Biochemist: What are the two sequences?

Structural biologist: The target is an actinomycete RsmD family RNA methyltransferase, possibly just one domain of it: APPDEPYDLVFLDPPYAVSDDDLREILLTLLSQGWLAEEALVTVERSTRGGEFRWPPGFDALRARRYGEGTFWYGRAASTCEDAR

The starting nanobody, numbered sequentially rather than by an antibody scheme, is: EVQLQASGGGLVQPGGSLRLSCAASGINIDDYVMSWYRQAPGKQREVVATIIGGFITLYQDSVEGRFTISRDMAKNTVYLQMNSLKPEDTAVYFCNALPLGDLPIEYWGQGTQVTVSS

Predicted structure:
């Protein structure tokens, strides 16, 4: 069960054997179960050799920054519509 | 018997650092969502940081860039490194273990006092 108060910042630094599809499923689960605050900043570290990380629905891609063999992919939990009102 | 032993609190000046430890026995922390909570006098207990599966870390905005949650599997221990401490960080800090999935048994440590004062 998720906590009563959602998080604003999320960092994922998985072993490279964890697939991008698995990571996207984890992100979707965090979002759908209420772990993430609106506009939560999410950082995913992946191998630079793995190419572009594609964000799942519900996240806006912000930028990527390369540091040697790793690339940090920055995204934001998006408001999918104005139903939060 | 499951026991979460929180330690490392104390009195520190603003801008200082402390590292909290939560040594677990009776469980393997790899099977749990491990969190640090804090409760200031007269306030509701609030989550501060969470680590899931060793590679997912989640933080509240108020501690961004100042606190880091980590774990040491050899010692079955979760840590909270607290830097750039502020008076508003003054609270009792509690370690929490929530089973992965939807199992109902949640464990709490007794807490360790952190006081940030000049």

Biochemist: And the site?

Structural biologist: It covers the target's N-terminal loop, a strand from Tyr7 to Leu12, the loop from Asp13 to Pro15, helix residues Leu23, Ile26 and Leu30, and loop residue Trp35. All structures and binding effects here are computed, not measured.

Biochemist: What does Y59W, in the binder's CDR2, do?

Structural biologist: It is predicted to be strongly beneficial. The starting nanobody has no reliable placement, but Trp59 forms backbone hydrogen bonds with the target's Asp8 and Leu9 and lies against Leu9, Val10 and Phe11. The broad indole probably anchors CDR2 along this hydrophobic strand. This becomes the best design so far, against which the next change is judged.

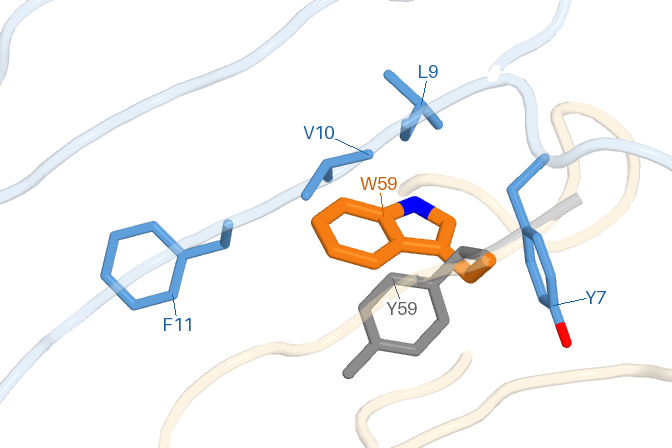
Y59W beside target Tyr7, Leu9, Val10 and Phe11, with the old side chain gray, the new one orange and target residues blue. Throughout, dashed lines are the polar contacts of just the one model drawn; the discussion ignores those that don't recur across predictions.

Biochemist: What about F55N, also in CDR2?

Structural biologist: That is predicted to be strongly deleterious. Phe55 makes a backbone hydrogen bond with the target's Asp13 and rests against Asp13, Pro14, Pro15 and Ile26. With asparagine, the model cannot place the binder confidently. A small amide presumably covers the prolines poorly.

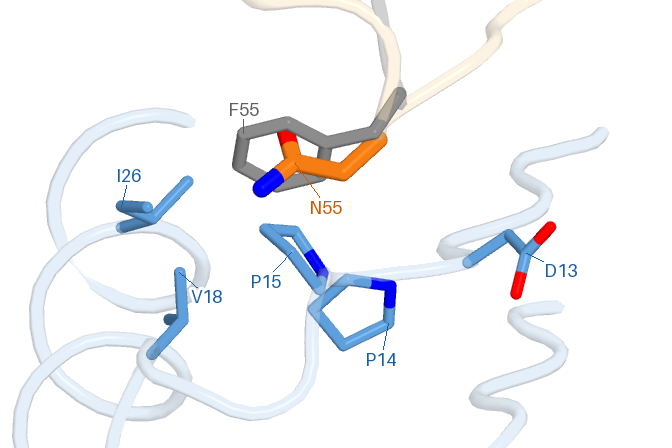
F55N near target Asp13, Pro14, Pro15 and Ile26.

Biochemist: And F55H?

Structural biologist: Histidine is also predicted to be strongly deleterious, and leaves no dependable pose. Its ring is aromatic but smaller and more polar than phenylalanine's, so aromaticity alone seems insufficient against the target's prolines and Ile26.

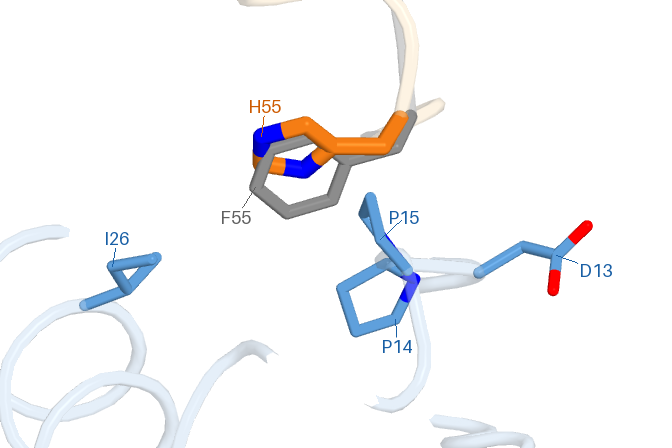
F55H with target Asp13, Pro14, Pro15 and Ile26.

Biochemist: How does L58F fare, further along CDR2?

Structural biologist: The change is predicted to be strongly deleterious. Leu58 sits against the target's Tyr7 and Val10; phenylalanine keeps both and reaches Leu30 and Trp35. The binder's Gln60 also meets Tyr7, and its Glu46 moves away from the target's like-charged Glu5. These apparent gains don't explain the result, though the rigid ring may fit awkwardly.

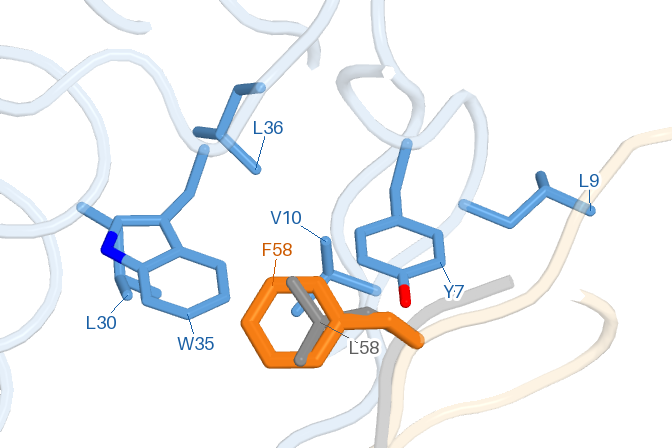
L58F among target Tyr7, Val10, Leu30 and Trp35.

Biochemist: What happens with L58V?

Structural biologist: Valine is predicted to be strongly deleterious too, with the binder's placement becoming uncertain. It may be too short to fill the space by the target's Tyr7 and Val10. With the previous round, this suggests that shape matters as well as hydrophobicity.

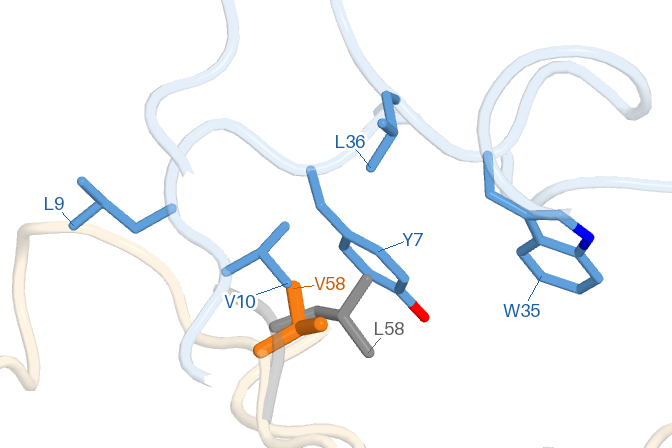
L58V near target Tyr7, Val10 and Trp35.

Biochemist: Back at binder position 55, what of F55E?

Structural biologist: It is predicted to be strongly deleterious, and no convincing pose remains. Glutamate removes the ring from the target's prolines and would bring negative charge near Asp13, both plausible costs.

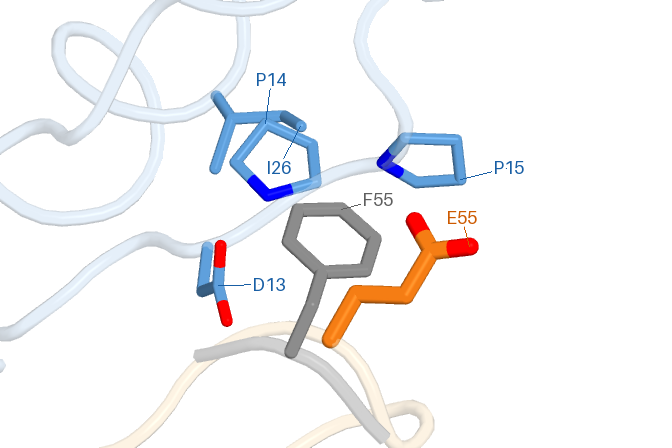
F55E beside target Asp13, Pro14, Pro15 and Ile26.

Biochemist: And the neighboring CDR2 change, I56V?

Structural biologist: That one is predicted to be deleterious. Ile56 touches the target's Leu12 and Ile26, whereas valine, one carbon shorter, keeps only Leu12. Although the binder's Gln60 picks up Tyr7, the lost reach toward the helix probably matters more.

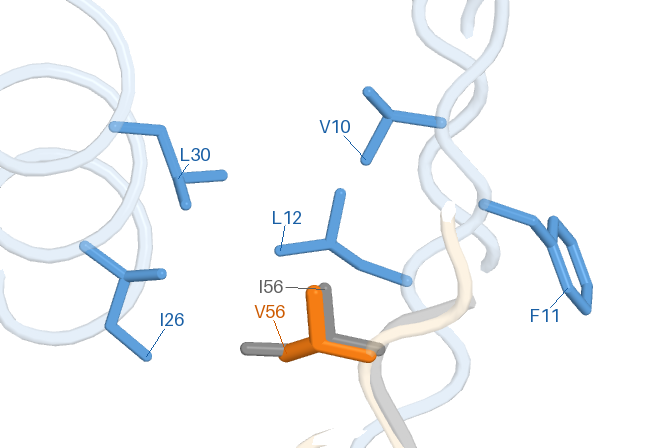
I56V with target Leu12 and Ile26.

Biochemist: What does I56P do?

Structural biologist: Proline is predicted to be strongly deleterious, leaving the complex poorly defined. It lacks isoleucine's reach toward the target's Leu12 and Ile26, and its constrained backbone may distort CDR2 where it pairs with the target strand.

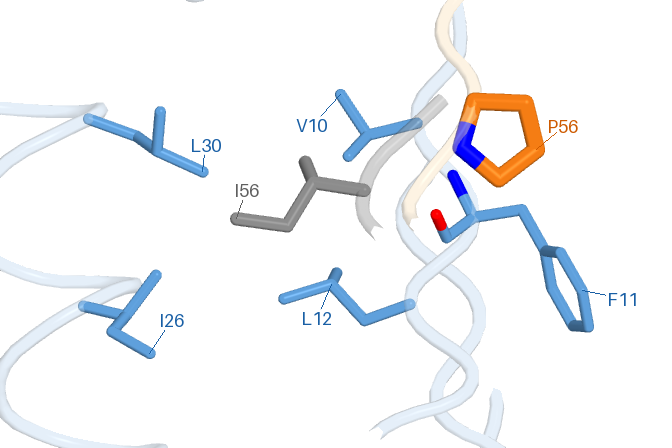
I56P laid onto the earlier design's pose, near target Leu12 and Ile26.

Biochemist: How about S35I, in CDR1?

Structural biologist: It is predicted to be deleterious. The binder's Ser35 only grazes the target's Tyr7, and isoleucine does no more, while Gln60 again meets Tyr7. The contacts offer no clear explanation.

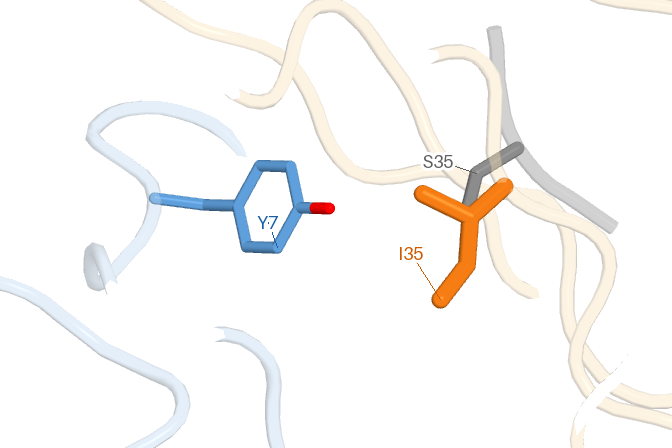
S35I beside target Tyr7.

Biochemist: And W59V, in CDR2?

Structural biologist: This is predicted to be strongly deleterious. Valine keeps the backbone bond and packing with the target's Leu9, but gives up the bond to Asp8 and contact with Val10 and Phe11. The binder's Gln60 gains Tyr7, apparently too little to replace the indole's broad surface.

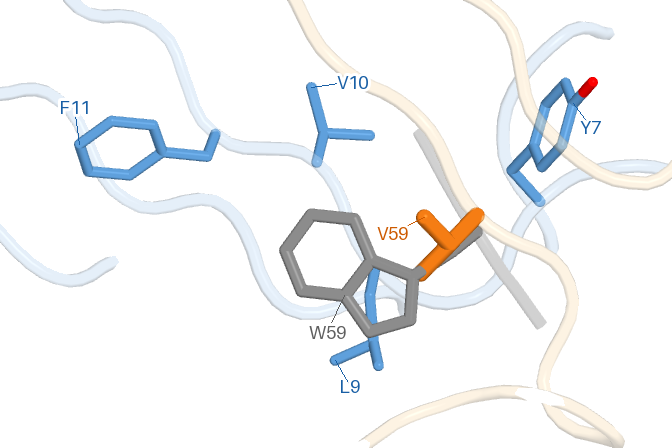
W59V against target Leu9, Val10 and Phe11.

Biochemist: What comes of S35G?

Structural biologist: Glycine is predicted to be deleterious. The faint touch on the target's Tyr7 disappears, but isoleucine retained it and also fared worse. Serine may instead support the nanobody's own local structure.

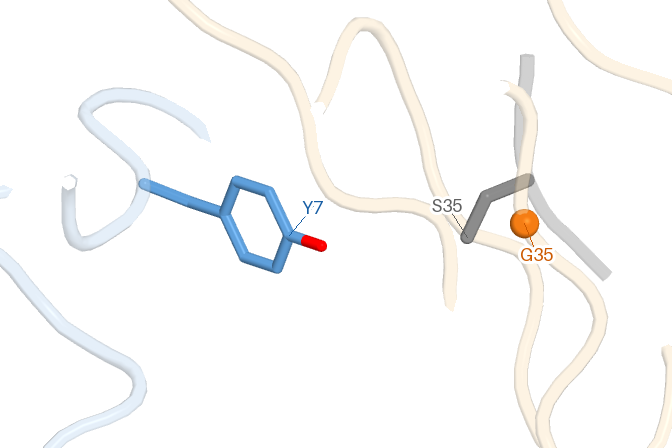
S35G near target Tyr7.

Biochemist: Next, L58R?

Structural biologist: Arginine is predicted to be strongly deleterious, and the binder has no trustworthy placement. A long, charged side chain probably suits leucine's nonpolar spot by the target's Tyr7 and Val10 poorly, even with Asp8 nearby.

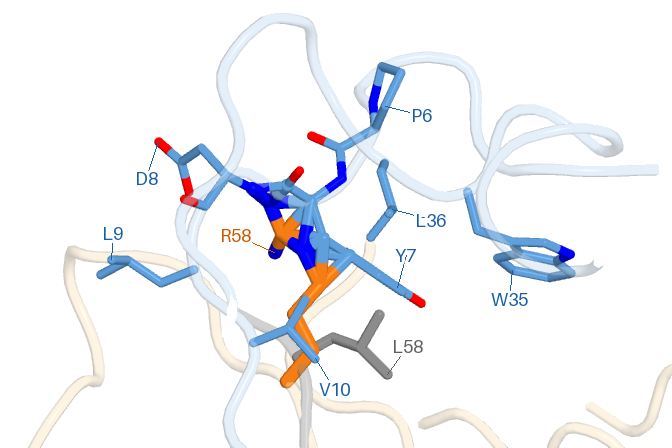
L58R among target Tyr7, Asp8, Val10 and Trp35.

Biochemist: What about I52D, in CDR2?

Structural biologist: It is predicted to be strongly deleterious. Ile52 leans on the target's Trp35, and with aspartate no pose is well supported. Shielding a carboxylate from water against an indole would likely be costly.

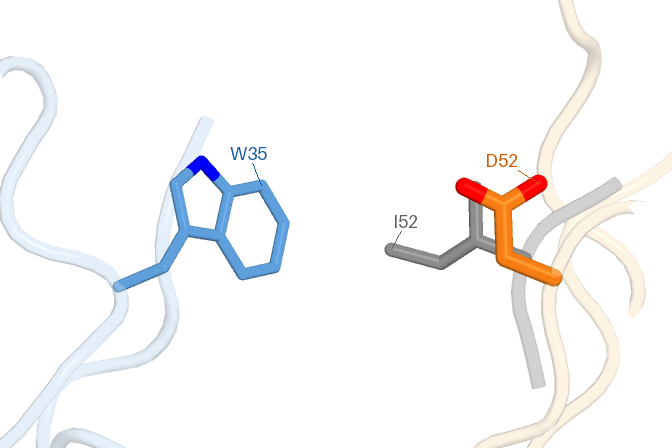
I52D beside target Trp35.

Biochemist: In CDR3, how does L98R fare?

Structural biologist: That change is predicted to be beneficial. Leu98 merely brushes the target's Ala1, while arginine hydrogen-bonds to the Pro2 backbone and forms a salt bridge with Asp4. The binder's Gln60 also gains a hydrogen bond to Glu5 and contact with Tyr7, and its Glu46 no longer sits close to Glu5. Positive charge appears to suit this acidic loop. Y59W/L98R is now the best design so far.

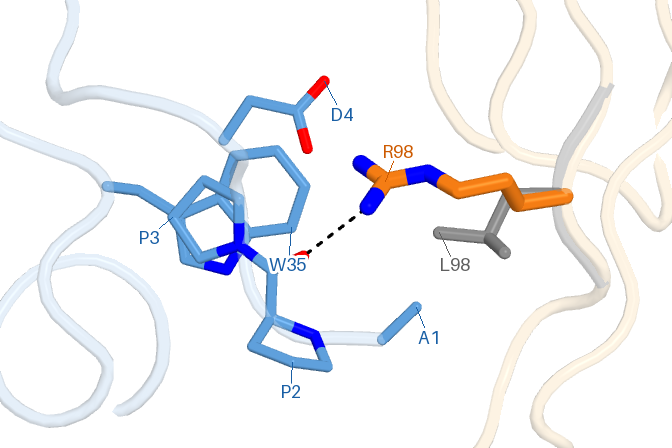
L98R with target Ala1, Pro2 and Asp4.

Biochemist: On that background, what does T50M do in CDR2?

Structural biologist: Methionine is predicted to be strongly deleterious, with no reliable pose. Thr50 both hydrogen-bonds to the target's Tyr7 and nestles against it. Methionine has no hydroxyl, and its length may crowd the tyrosine.

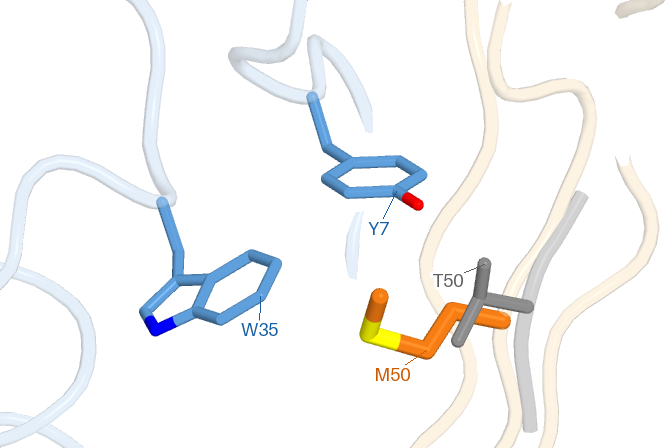
T50M near target Tyr7 and Trp35.

Biochemist: And R98N?

Structural biologist: It is predicted to be deleterious. Asparagine loses the links to the target's Pro2 and Asp4 and only skims Ala1. The binder's Val47 also loses Glu5, and Gln60 loses Glu5 and Tyr7. Polarity alone seems inadequate without arginine's length and charge.

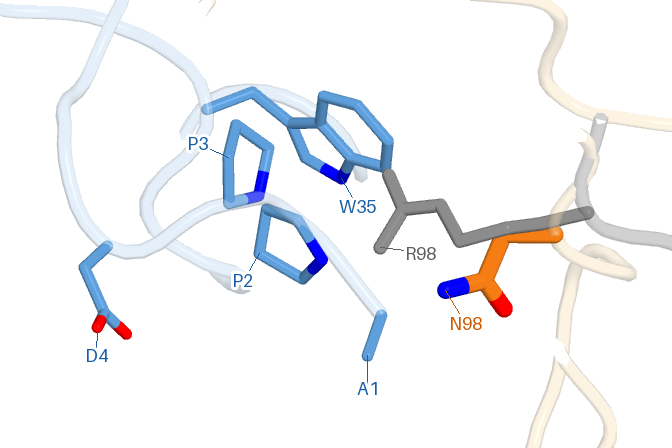
R98N beside target Ala1, Pro2 and Asp4.

Biochemist: What happens with F55Y?

Structural biologist: Tyrosine is predicted to be neutral. It preserves the backbone bond to the target's Asp13 and the packing on Asp13, Pro14, Pro15 and Ile26. The six-membered ring seems to do the work, with the hydroxyl adding nothing evident. Phe55 stays.

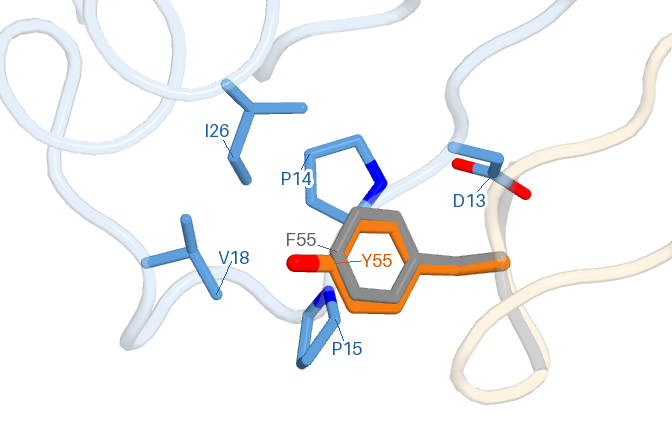
F55Y against target Asp13, Pro14, Pro15 and Ile26.

Biochemist: How about T57F, in CDR2?

Structural biologist: This is predicted to be beneficial. Thr57 pairs backbones with the target's Phe11 and also bonds to that backbone through its hydroxyl. Phenylalanine keeps the pairing and trades the hydroxyl bond for packing on Phe11, so covering this nonpolar residue is probably worth more. The change joins the best design so far.

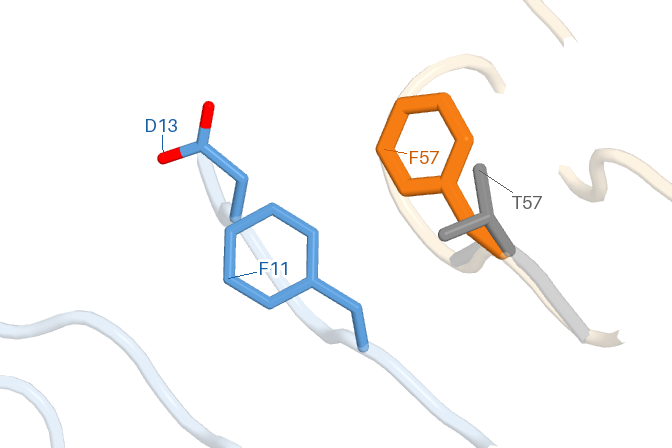
T57F beside target Phe11 and Asp13.

Biochemist: And S35Y, in CDR1?

Structural biologist: It is predicted to be deleterious. Where serine grazes the target's Tyr7, tyrosine extends to Ala1, Pro2, Pro3 and Trp35 as well, but all are glancing touches. Smaller and larger replacements alike fare worse, for reasons the contacts leave unclear.

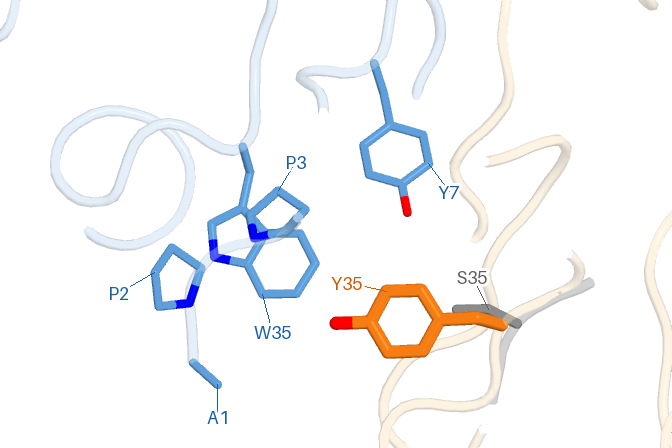
S35Y among target Ala1, Pro2, Pro3, Tyr7 and Trp35.

Biochemist: Which design comes out best overall?

Structural biologist: T57F/Y59W/L98R, which has a confidently modelled interface and is predicted to bind far better than the start: EVQLQASGGGLVQPGGSLRLSCAASGINIDDYVMSWYRQAPGKQREVVATIIGGFIFLWQDSVEGRFTISRDMAKNTVYLQMNSLKPEDTAVYFCNARPLGDLPIEYWGQGTQVTVSS

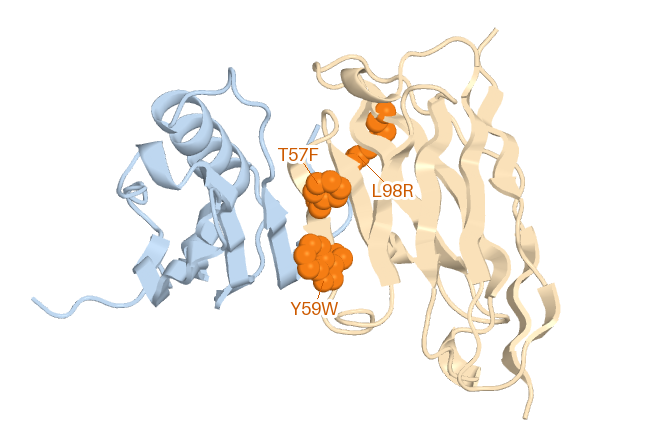
The final complex, with the target pale blue, the binder pale orange and the changed side chains as orange spheres.

Biochemist: So what does this target want from a binder?

Structural biologist: The predictions favor a CDR2 that pairs backbones with the target between Asp8 and Asp13 and covers the surrounding nonpolar surface. That means tryptophan at binder position 59 over the target's Leu9 to Phe11, phenylalanine at 57 on Phe11, and phenylalanine or tyrosine at 55 on the prolines and Ile26. Aliphatic side chains fill in: Leu58 against the target's Tyr7, Val10 and Trp35, Ile56 against Leu12, and Ile52 against Trp35.

Among polar binder residues, they favor Thr50 bonding to the target's Tyr7, serine at 35, and arginine at 98 by the acidic N-terminal loop. In the final model, Arg98 retains its bond to the Pro2 backbone but not the salt bridge.

They disfavor charge at binder positions 52, 55 and 58, smaller side chains at 55, 56 and 59, proline at 56, methionine at 50, and either valine or phenylalanine at 58, where touching more of the target does not mean better predicted binding.